# Mutating a minibinder against a HEAT repeat protein

The target is a HEAT repeat domain-containing protein from Actinomycetes.

Target sequence: MGIAGASSDSQGFATRSGLPGECFDALIEAAVYDPNPSFNRVFVESALNAFGRRRVQLALLDYLRTGTDQERAGSARAWYWSALPLRLLHLSAEMPANAEETAEAIWHESALREFIRNEHVDVRRCILPGLPLFPKAYPPELHTLIDTAVAIARSHPDEYIRHRVEIQIHH

Starting minibinder: MKYFLETSQLVIFIEKNPDDDDLYEVIINGGDFALLTKRQAEKLIDFLEENKNSPDFKSGVVEFIFLHAFLGKDDL

The two are predicted to dock like this:
Amino acid sequence: MGIAGASSDSQGFATRSGLPGECFDALIEAAVYDPNPSFNRVFVESALNAFGRRRVQLALLDYLRTGTDQERAGSARAWYWSALPLRLLHLSAEMPANAEETAEAIWHESALREFIRNEHVDVRRCILPGLPLFPKAYPPELHTLIDTAVAIARSHPDEYIRHRVEIQIHH
Amino acid sequence: MKYFLETSQLVIFIEKNPDDDDLYEVIINGGDFALLTKRQAEKLIDFLEENKNSPDFKSGVVEFIFLHAFLGKDDL
């Protein structure tokens, strides 16, 4: 990988206005690995304010798709803070499609597939709360996967997962 | 503490996170999700009971959660 655009001398990013790109990676990593919910929120909010929701969400998606199980669970926990304002706005009014909806749709499909395939209880416990279990959240070709995920959750050995799915599918 | 409310505008569950005594999960319409402290959850429950028959109930709930969960305001 080249160092295109970077100074070769000791002029690091310390002299640039705003937060450097290295800070973004550190904030996302801290959010993903920190088990403390209070500190997790602080890292995500800092990254959102400095770098924008889409960039944060794509980084979390990368951890979900390619990370270790610890990283998958952590990214799902951090996702709450990155998505909260968008989810709340959808409740109050119907919003036009935009880049933020696109990142949300990709997350939902990836999280749905990960919930189904990954038997690690911590990953499933962290994914489930933010996982839509209704057809309108997904294109039609994914609708049978919703039923699969619900069946897994309803028969799951973990009491929290069984309890949570019943709340999420309540009519 | 557990709380459930079903109205024509919203279905809401509120309950303690199993892993943290001061973290509460708010589930709205089966999918929308927010995390509140215990104090925030208690204030939300009071708000729900006082406003559940309001024509603006849904937007009021969203505003409450946005101010407390996202902006960190405890005294709404």
């Amino acid at each position: 990988m080249g160092i295109a655009g970077a100074s070769s001398d000791s002029q690091g990013f310390a002299t640039r206005s705003g937060l450097p790109g290295e800070c973004f990676d550190a904030l996302i990593e801290a959010a993903v690995y920190d088990p403390n919910p209070s500190f997790n929120r602080v890292f995500v909010e800092s990254a959102l304010n400095a770098f924008g929701r889409r960039r944060v969400q794509l980084a979390l998606l990368d951890y979900l798709r390619t990370g270790t199980d610890q990283e998958r669970a952590g990214s799902a926990r951090a996702w709450y803070w990155s998505a909260l304002p968008l989810r709340l706005l959808h409740l109050s009014a119907e919003m036009p499609a935009n880049a933020e909806e696109t990142a949300e749709a990709i997350w939902h499909e990836s999280a749905l597939r990960e919930f189904i395939r990954n038997e690690h209880v911590d990953v499933r416990r962290c994914i489930l709360p933010g996982l839509p279990l209704f057809p309108k959240a997904y294109p039609p070709e994914l609708h049978t996967l919703i039923d699969t995920a619900v069946a897994i959750a309803r028969s799951h050995p973990d009491e929290y997962i069984r309890h949570r799915v019943e709340i999420q599918i309540h009519h | 503490m557990k709380y459930f409310l079903e109205t024509s505008q919203l279905v809401i569950f509120i309950e303690k996170n199993p892993d943290d005594d001061d973290l509460y999960e708010v589930i709205i319409n089966g999918g929308d999700f927010a995390l509140l402290t215990k104090r925030q959850a208690e204030k939300l429950i009071d708000f729900l009971e006082e406003n559940k028959n309001s024509p603006d109930f849904k937007s009021g709930v969203v505003e409450f959660i946005f101010l407390h969960a996202f902006l960190g305001k405890d005294d709404l």

All structures and outcomes here are computed from models of the binding interface, not measured.

## The second helix, the 17–20 loop and the sheet

Problem: What does V62M/A69W do to the binder's second helix?

Solution: Predicted affinity falls sharply, and the starting design remains the incumbent. V62 originally rests against target L88, L91 and S92, while the A69 backbone hydrogen-bonds to target R41. The mutant cannot be placed reliably on the target. Crowding is plausible, but neither mutation can be blamed individually.

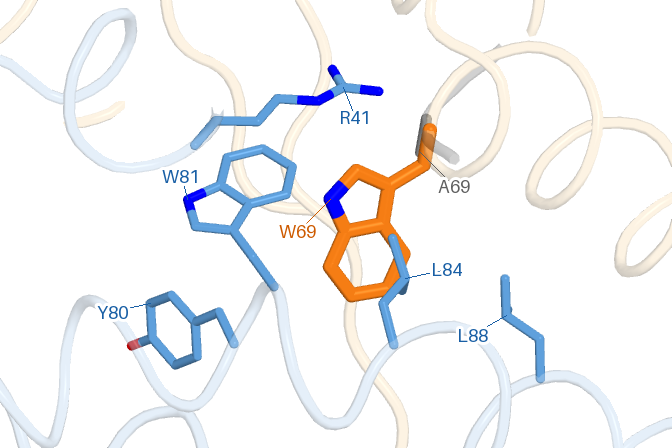
A69W laid onto the earlier pose, with the old side chain gray, the new one orange, and target R41, Y80, W81, L84 and L88 blue. Dashes in these pictures mark polar contacts in a single prediction; the text follows the consensus of the predictions, so the two can differ.

Problem: How does the loop respond to D19F?

Solution: The modelled interface improves greatly, making this mutant the incumbent. Aspartate's salt bridge to target R125 gives way to a phenyl ring lying against target R77, Y80, C126 and P129. The binder shifts, leaving target Y160, and its N17 gains a hydrogen bond to target Y80. Covering this patch with a ring is probably worth more than the charge pair.

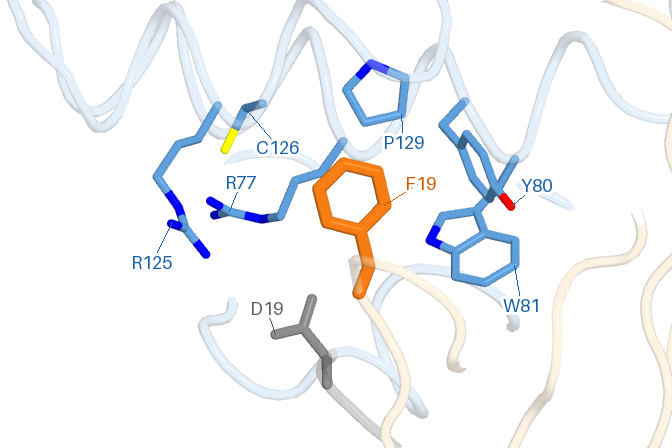
D19F, with the old binder laid onto the new pose, beside target R77, Y80, R125, C126 and P129.

Problem: What follows from A34V in strand 4?

Solution: Predicted affinity falls, so alanine stays. A34 only grazes target L88, and valine only grazes target Y80. The binder moves, separating its N17 from target Y80 and its V11 from target H170. The branched side chain may disturb how the sheet sits while adding little itself.

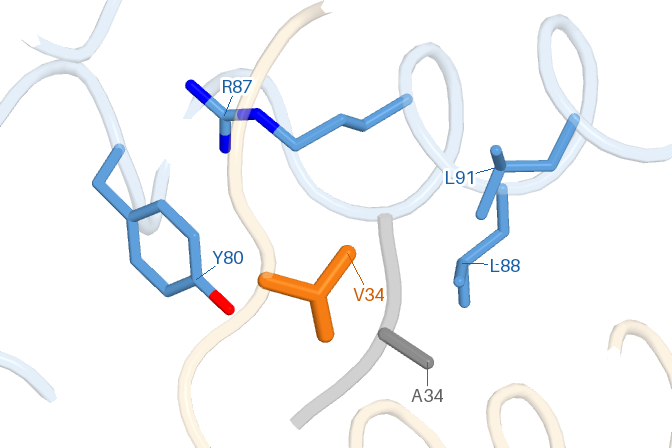
A34V near target Y80, R87, L88 and L91.

Problem: Does F66L in the second helix make a difference?

Solution: Predicted affinity is about the same, and the incumbent stands. In its current pose F66 has no lasting contact with the target, while leucine reaches target S92. Touching a small polar residue probably offers leucine little.

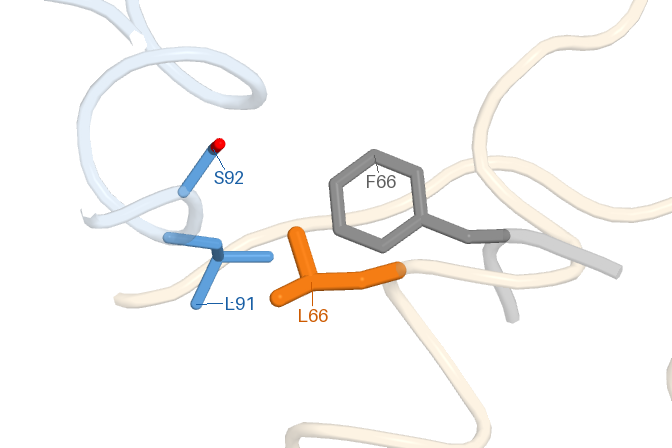
F66L beside target L91 and S92.

Problem: What happens with F19D/E25M, in the loop and strand 3?

Solution: The pair is predicted to destabilize the complex and is dropped. Residue 19 leaves the patch around target C126 and touches target P37. E25 has a hydrogen bond to target Y80 and a salt bridge to target R164, whereas methionine merely brushes these residues and Y160. Either loss could contribute, and the pose shifts too.

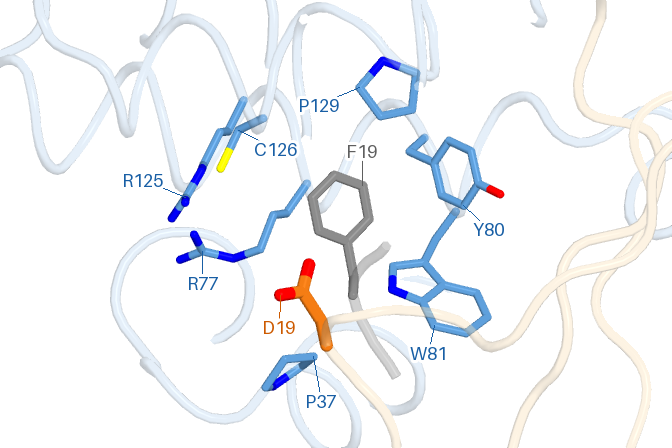
F19D among target P37, R77, Y80, C126 and P129.

## Strands 1 and 2 at the target's C-terminal end

Problem: How does F13S in strand 2 fare?

Solution: The modelled interface deteriorates badly. F13 lies against target I167 and H170, and serine holds neither. Nearby, binder F4 also loses target H170. A small hydroxyl side chain apparently cannot replace the ring's broad nonpolar face, so F13 stays.

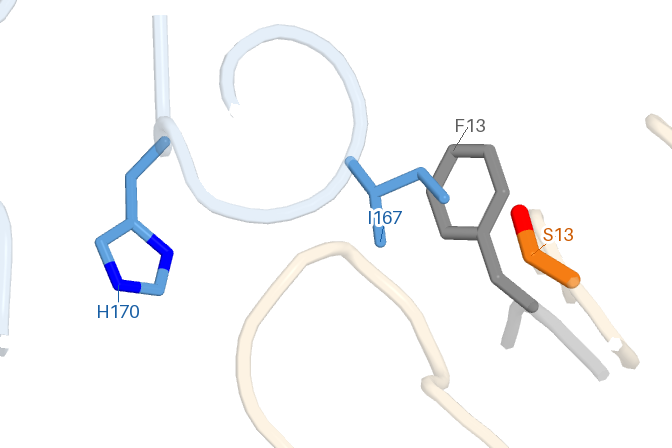
F13S facing target I167 and H170.

Problem: What does adding a hydroxyl through F4Y do in strand 1?

Solution: Predicted affinity holds roughly steady, and F4 is retained. Phenylalanine sits against target H170, while tyrosine only skims it. That the lighter contact costs so little suggests an aromatic ring matters more here than its exact fit to the histidine.

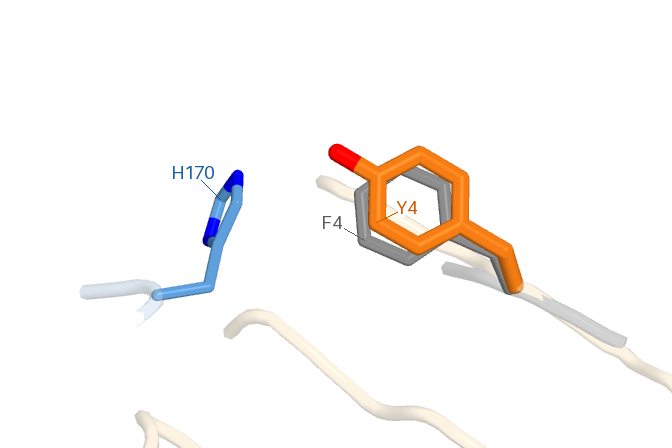
F4Y next to target H170.

Problem: What is the effect of F13V in strand 2?

Solution: Predicted affinity falls, leaving the incumbent in place. Valine keeps phenylalanine's contact with target I167 but loses target H170. The penalty is milder than with serine, consistent with a small hydrophobic residue doing part of the ring's job.

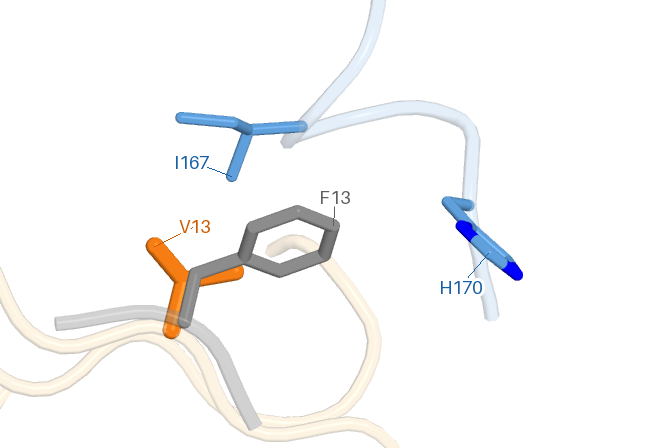
F13V with target I167 and H170.

Problem: How does strand 1 take F4N?

Solution: This mutation is predicted to destabilize the complex severely and is discarded. Asparagine does not maintain the ring's contact with target H170, and binder E25 sits less snugly against target Y80. Tyrosine is tolerated, so losing the large ring is a likelier cause than gaining a polar group.

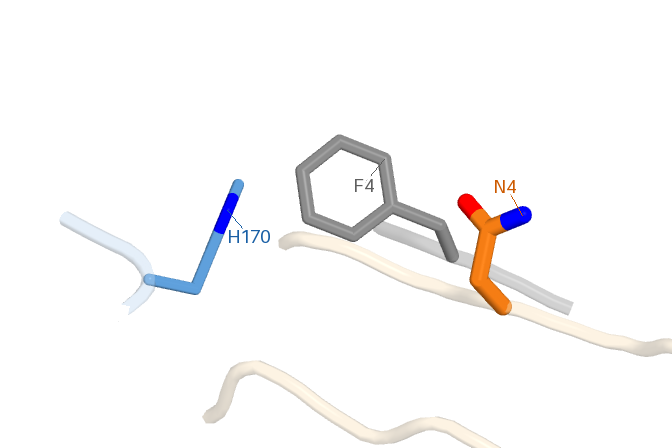
F4N near target H170.

Problem: What comes of E6T, further along strand 1?

Solution: The modelled interface deteriorates, so glutamate remains. E6 hydrogen-bonds to target H170, whereas threonine finds no steady partner. Threonine generally suits strands and can form hydrogen bonds, but it is probably too short to span this gap.

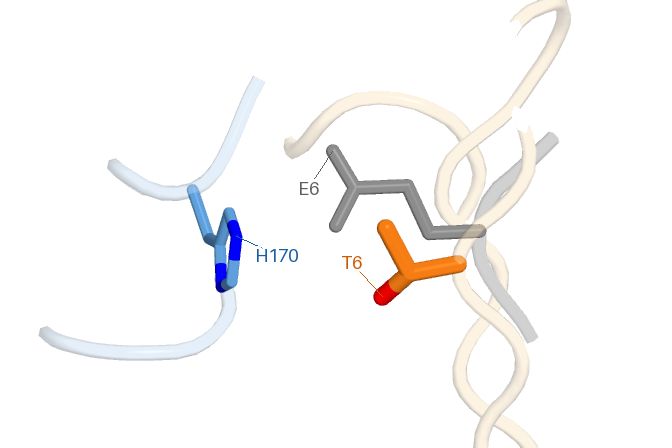
E6T beside target H170.

## Across the sheet and the second helix

Problem: What does L35A do in strand 4?

Solution: Predicted affinity rises, and L35A joins D19F in the incumbent. Leucine touches target W81 and L84, while alanine keeps only W81. Elsewhere, binder E15 gains a salt bridge to target R164, and binder I65 meets target L88. Trimming this side chain may let the surrounding surfaces settle together.

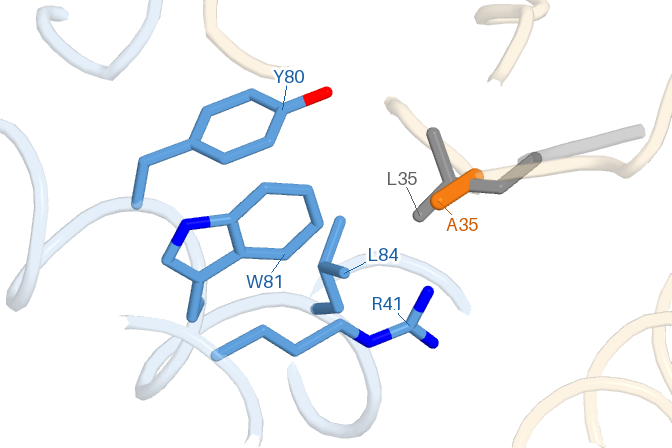
L35A among target R41, Y80, W81 and L84.

Problem: How does E25W in strand 3 compare with this incumbent?

Solution: Predicted affinity falls steeply, and E25 stays. Tryptophan still hydrogen-bonds to target Y80 and also spreads over target P129, Y160 and R164. However, target R164 loses its salt bridges to binder E25 and E15, and the shifted pose parts binder N17 from target Y80. The added packing probably cannot repay the lost polar interactions.

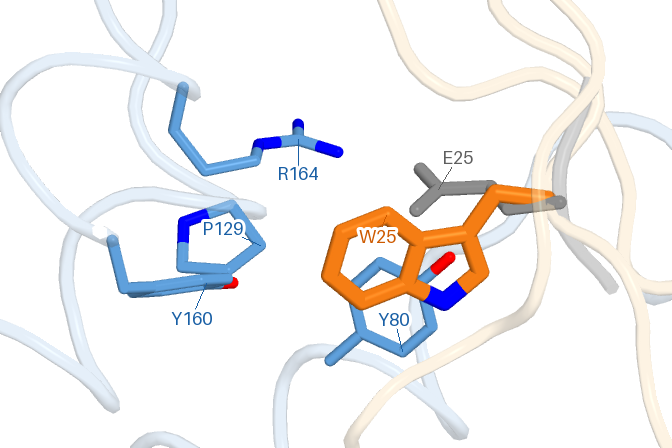
E25W with target Y80, P129, Y160 and R164.

Problem: What happens when strand 1 carries F4L?

Solution: The modelled interface deteriorates, and the mutant is set aside. Leucine loses the contact with target H170, and the binder shifts, drawing its I28 and D32 off target L91. Hydrophobicity alone seems insufficient at position 4, where a flat ring may also help orient the sheet.

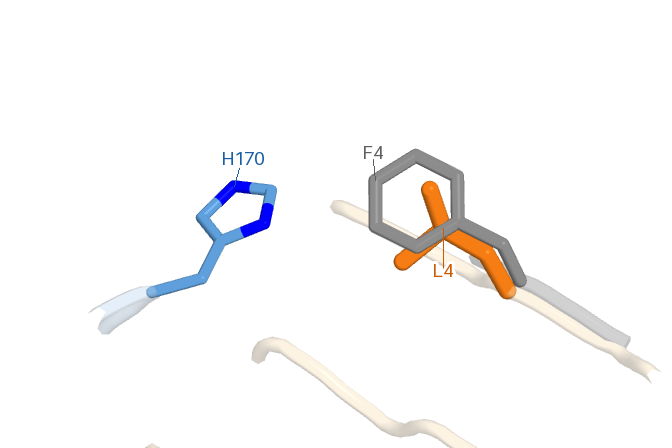
F4L next to target H170.

Problem: Does lengthening an acid with D32E matter in strand 4?

Solution: Predicted affinity is essentially unchanged, so the incumbent stands. Aspartate touches target L91, whereas glutamate reaches target Y80 and L84. With the charge preserved, this looks like an even exchange of contacts.

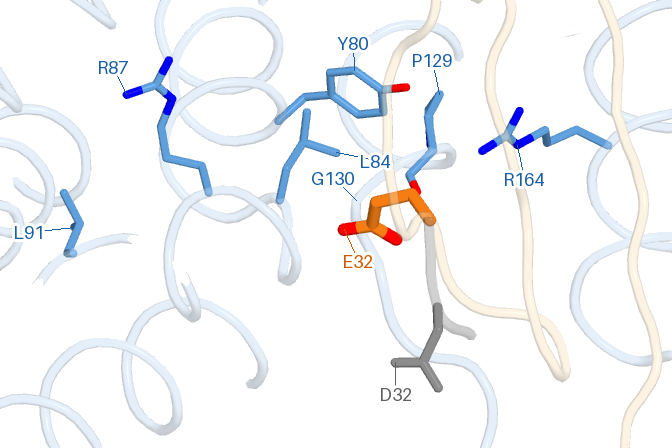
D32E among target Y80, L84, R87 and L91.

Problem: What is the result of I27W in strand 3?

Solution: It is predicted to destabilize the complex greatly and is not kept. Isoleucine nestles against target R164 and I167, while tryptophan lies against target I167 and Q168. Binder F4 and E6 both lose target H170, suggesting that the bulky indole levers strand 1 away.

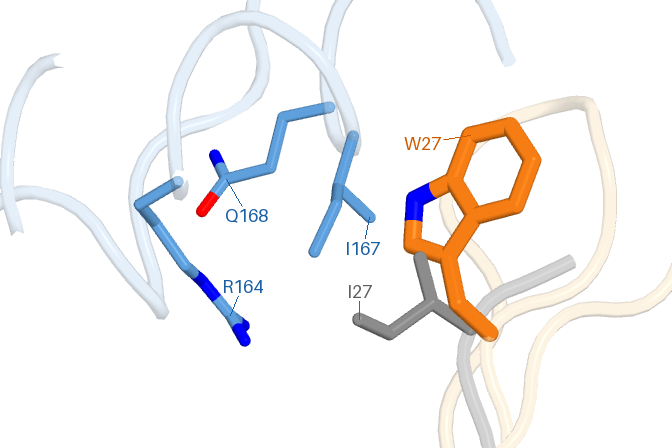
I27W facing target R164, I167 and Q168.

Problem: How does the second helix respond to V62Y?

Solution: The modelled interface is about as good as before, and valine is retained. V62 touches target L91 and S92, while tyrosine finds target L86. Binder D20 gains a hydrogen bond to target S38, but binder E15 loses its salt bridge to target R164. The gains and losses appear to cancel.

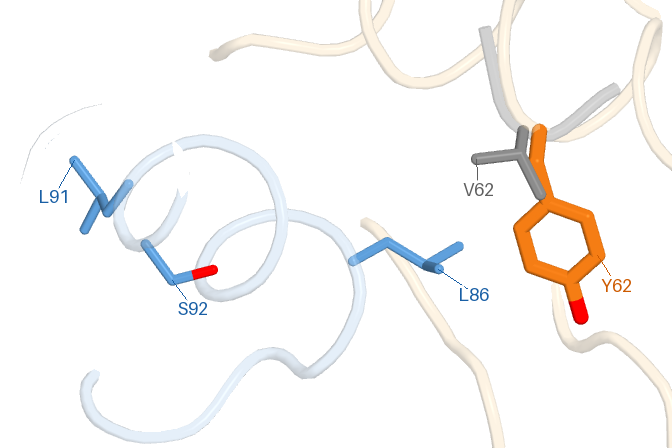
V62Y near target L86, L91 and S92.

Problem: What does D32A/F33V do to strand 4?

Solution: Predicted affinity rises, and both mutations enter the incumbent. Residue 32 moves from target L91 to Y80, while residue 33 keeps target R87 and exchanges L84 for L88. Binder N17 meets target W81 and binder V62 meets target L88, although E15's salt bridge is lost. Smaller side chains may seat the strand better, but the mutations' separate contributions are unknown.

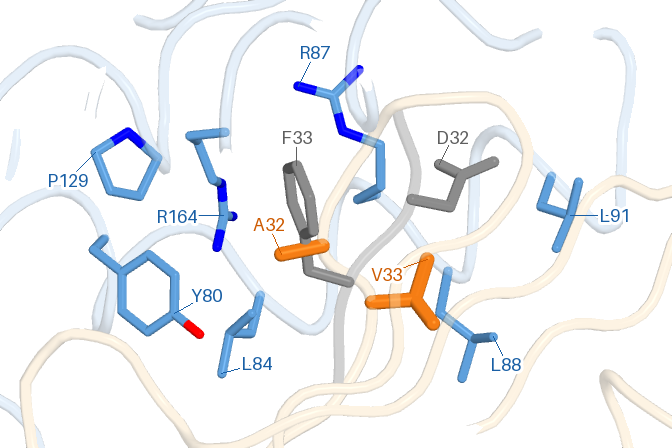
D32A/F33V among target Y80, L84, R87, L88 and L91.

## The whole interface

The best design carries D19F/D32A/F33V/L35A, and its predicted affinity is far above that of the start.

Final sequence: MKYFLETSQLVIFIEKNPFDDDLYEVIINGGAVAALTKRQAEKLIDFLEENKNSPDFKSGVVEFIFLHAFLGKDDL

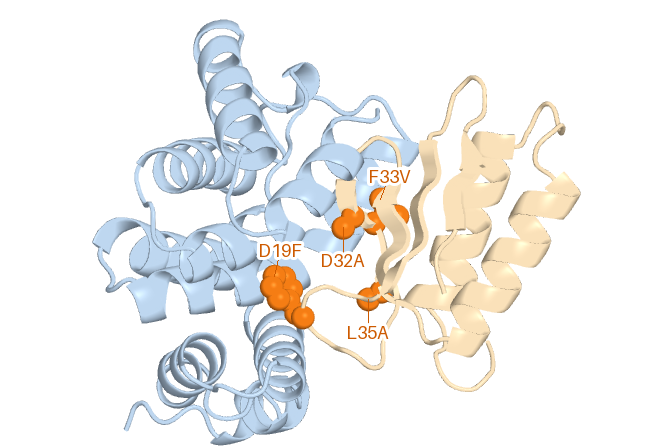
The final complex, with the target pale blue, the binder pale orange and the D19F/D32A/F33V/L35A side chains as orange spheres.

The predictions favor aromatic rings at two sites on this target. Binder F19 covers the patch formed by target R77, Y80, C126 and P129. Around target I167 and H170, the binder does best with phenylalanine at 13 and phenylalanine or tyrosine at 4, supported by a glutamate at 6 that reaches the histidine.

Between those sites, the models favor a glutamate at binder position 25 to link target Y80 and R164, and a compact isoleucine at 27 against target I167. Strand 4 does best with small nonpolar residues: A32 and V33 together, then A34 and A35. The second helix lays hydrophobic side chains over target P85, L88 and L91, and tolerates V62Y or F66L.

The changes to avoid, by these predictions, are removing the rings at binder positions 4, 13 or 19, swapping E6 for the shorter threonine, enlarging A34 to valine, combining V62M with A69W, and placing tryptophan at 25 or 27.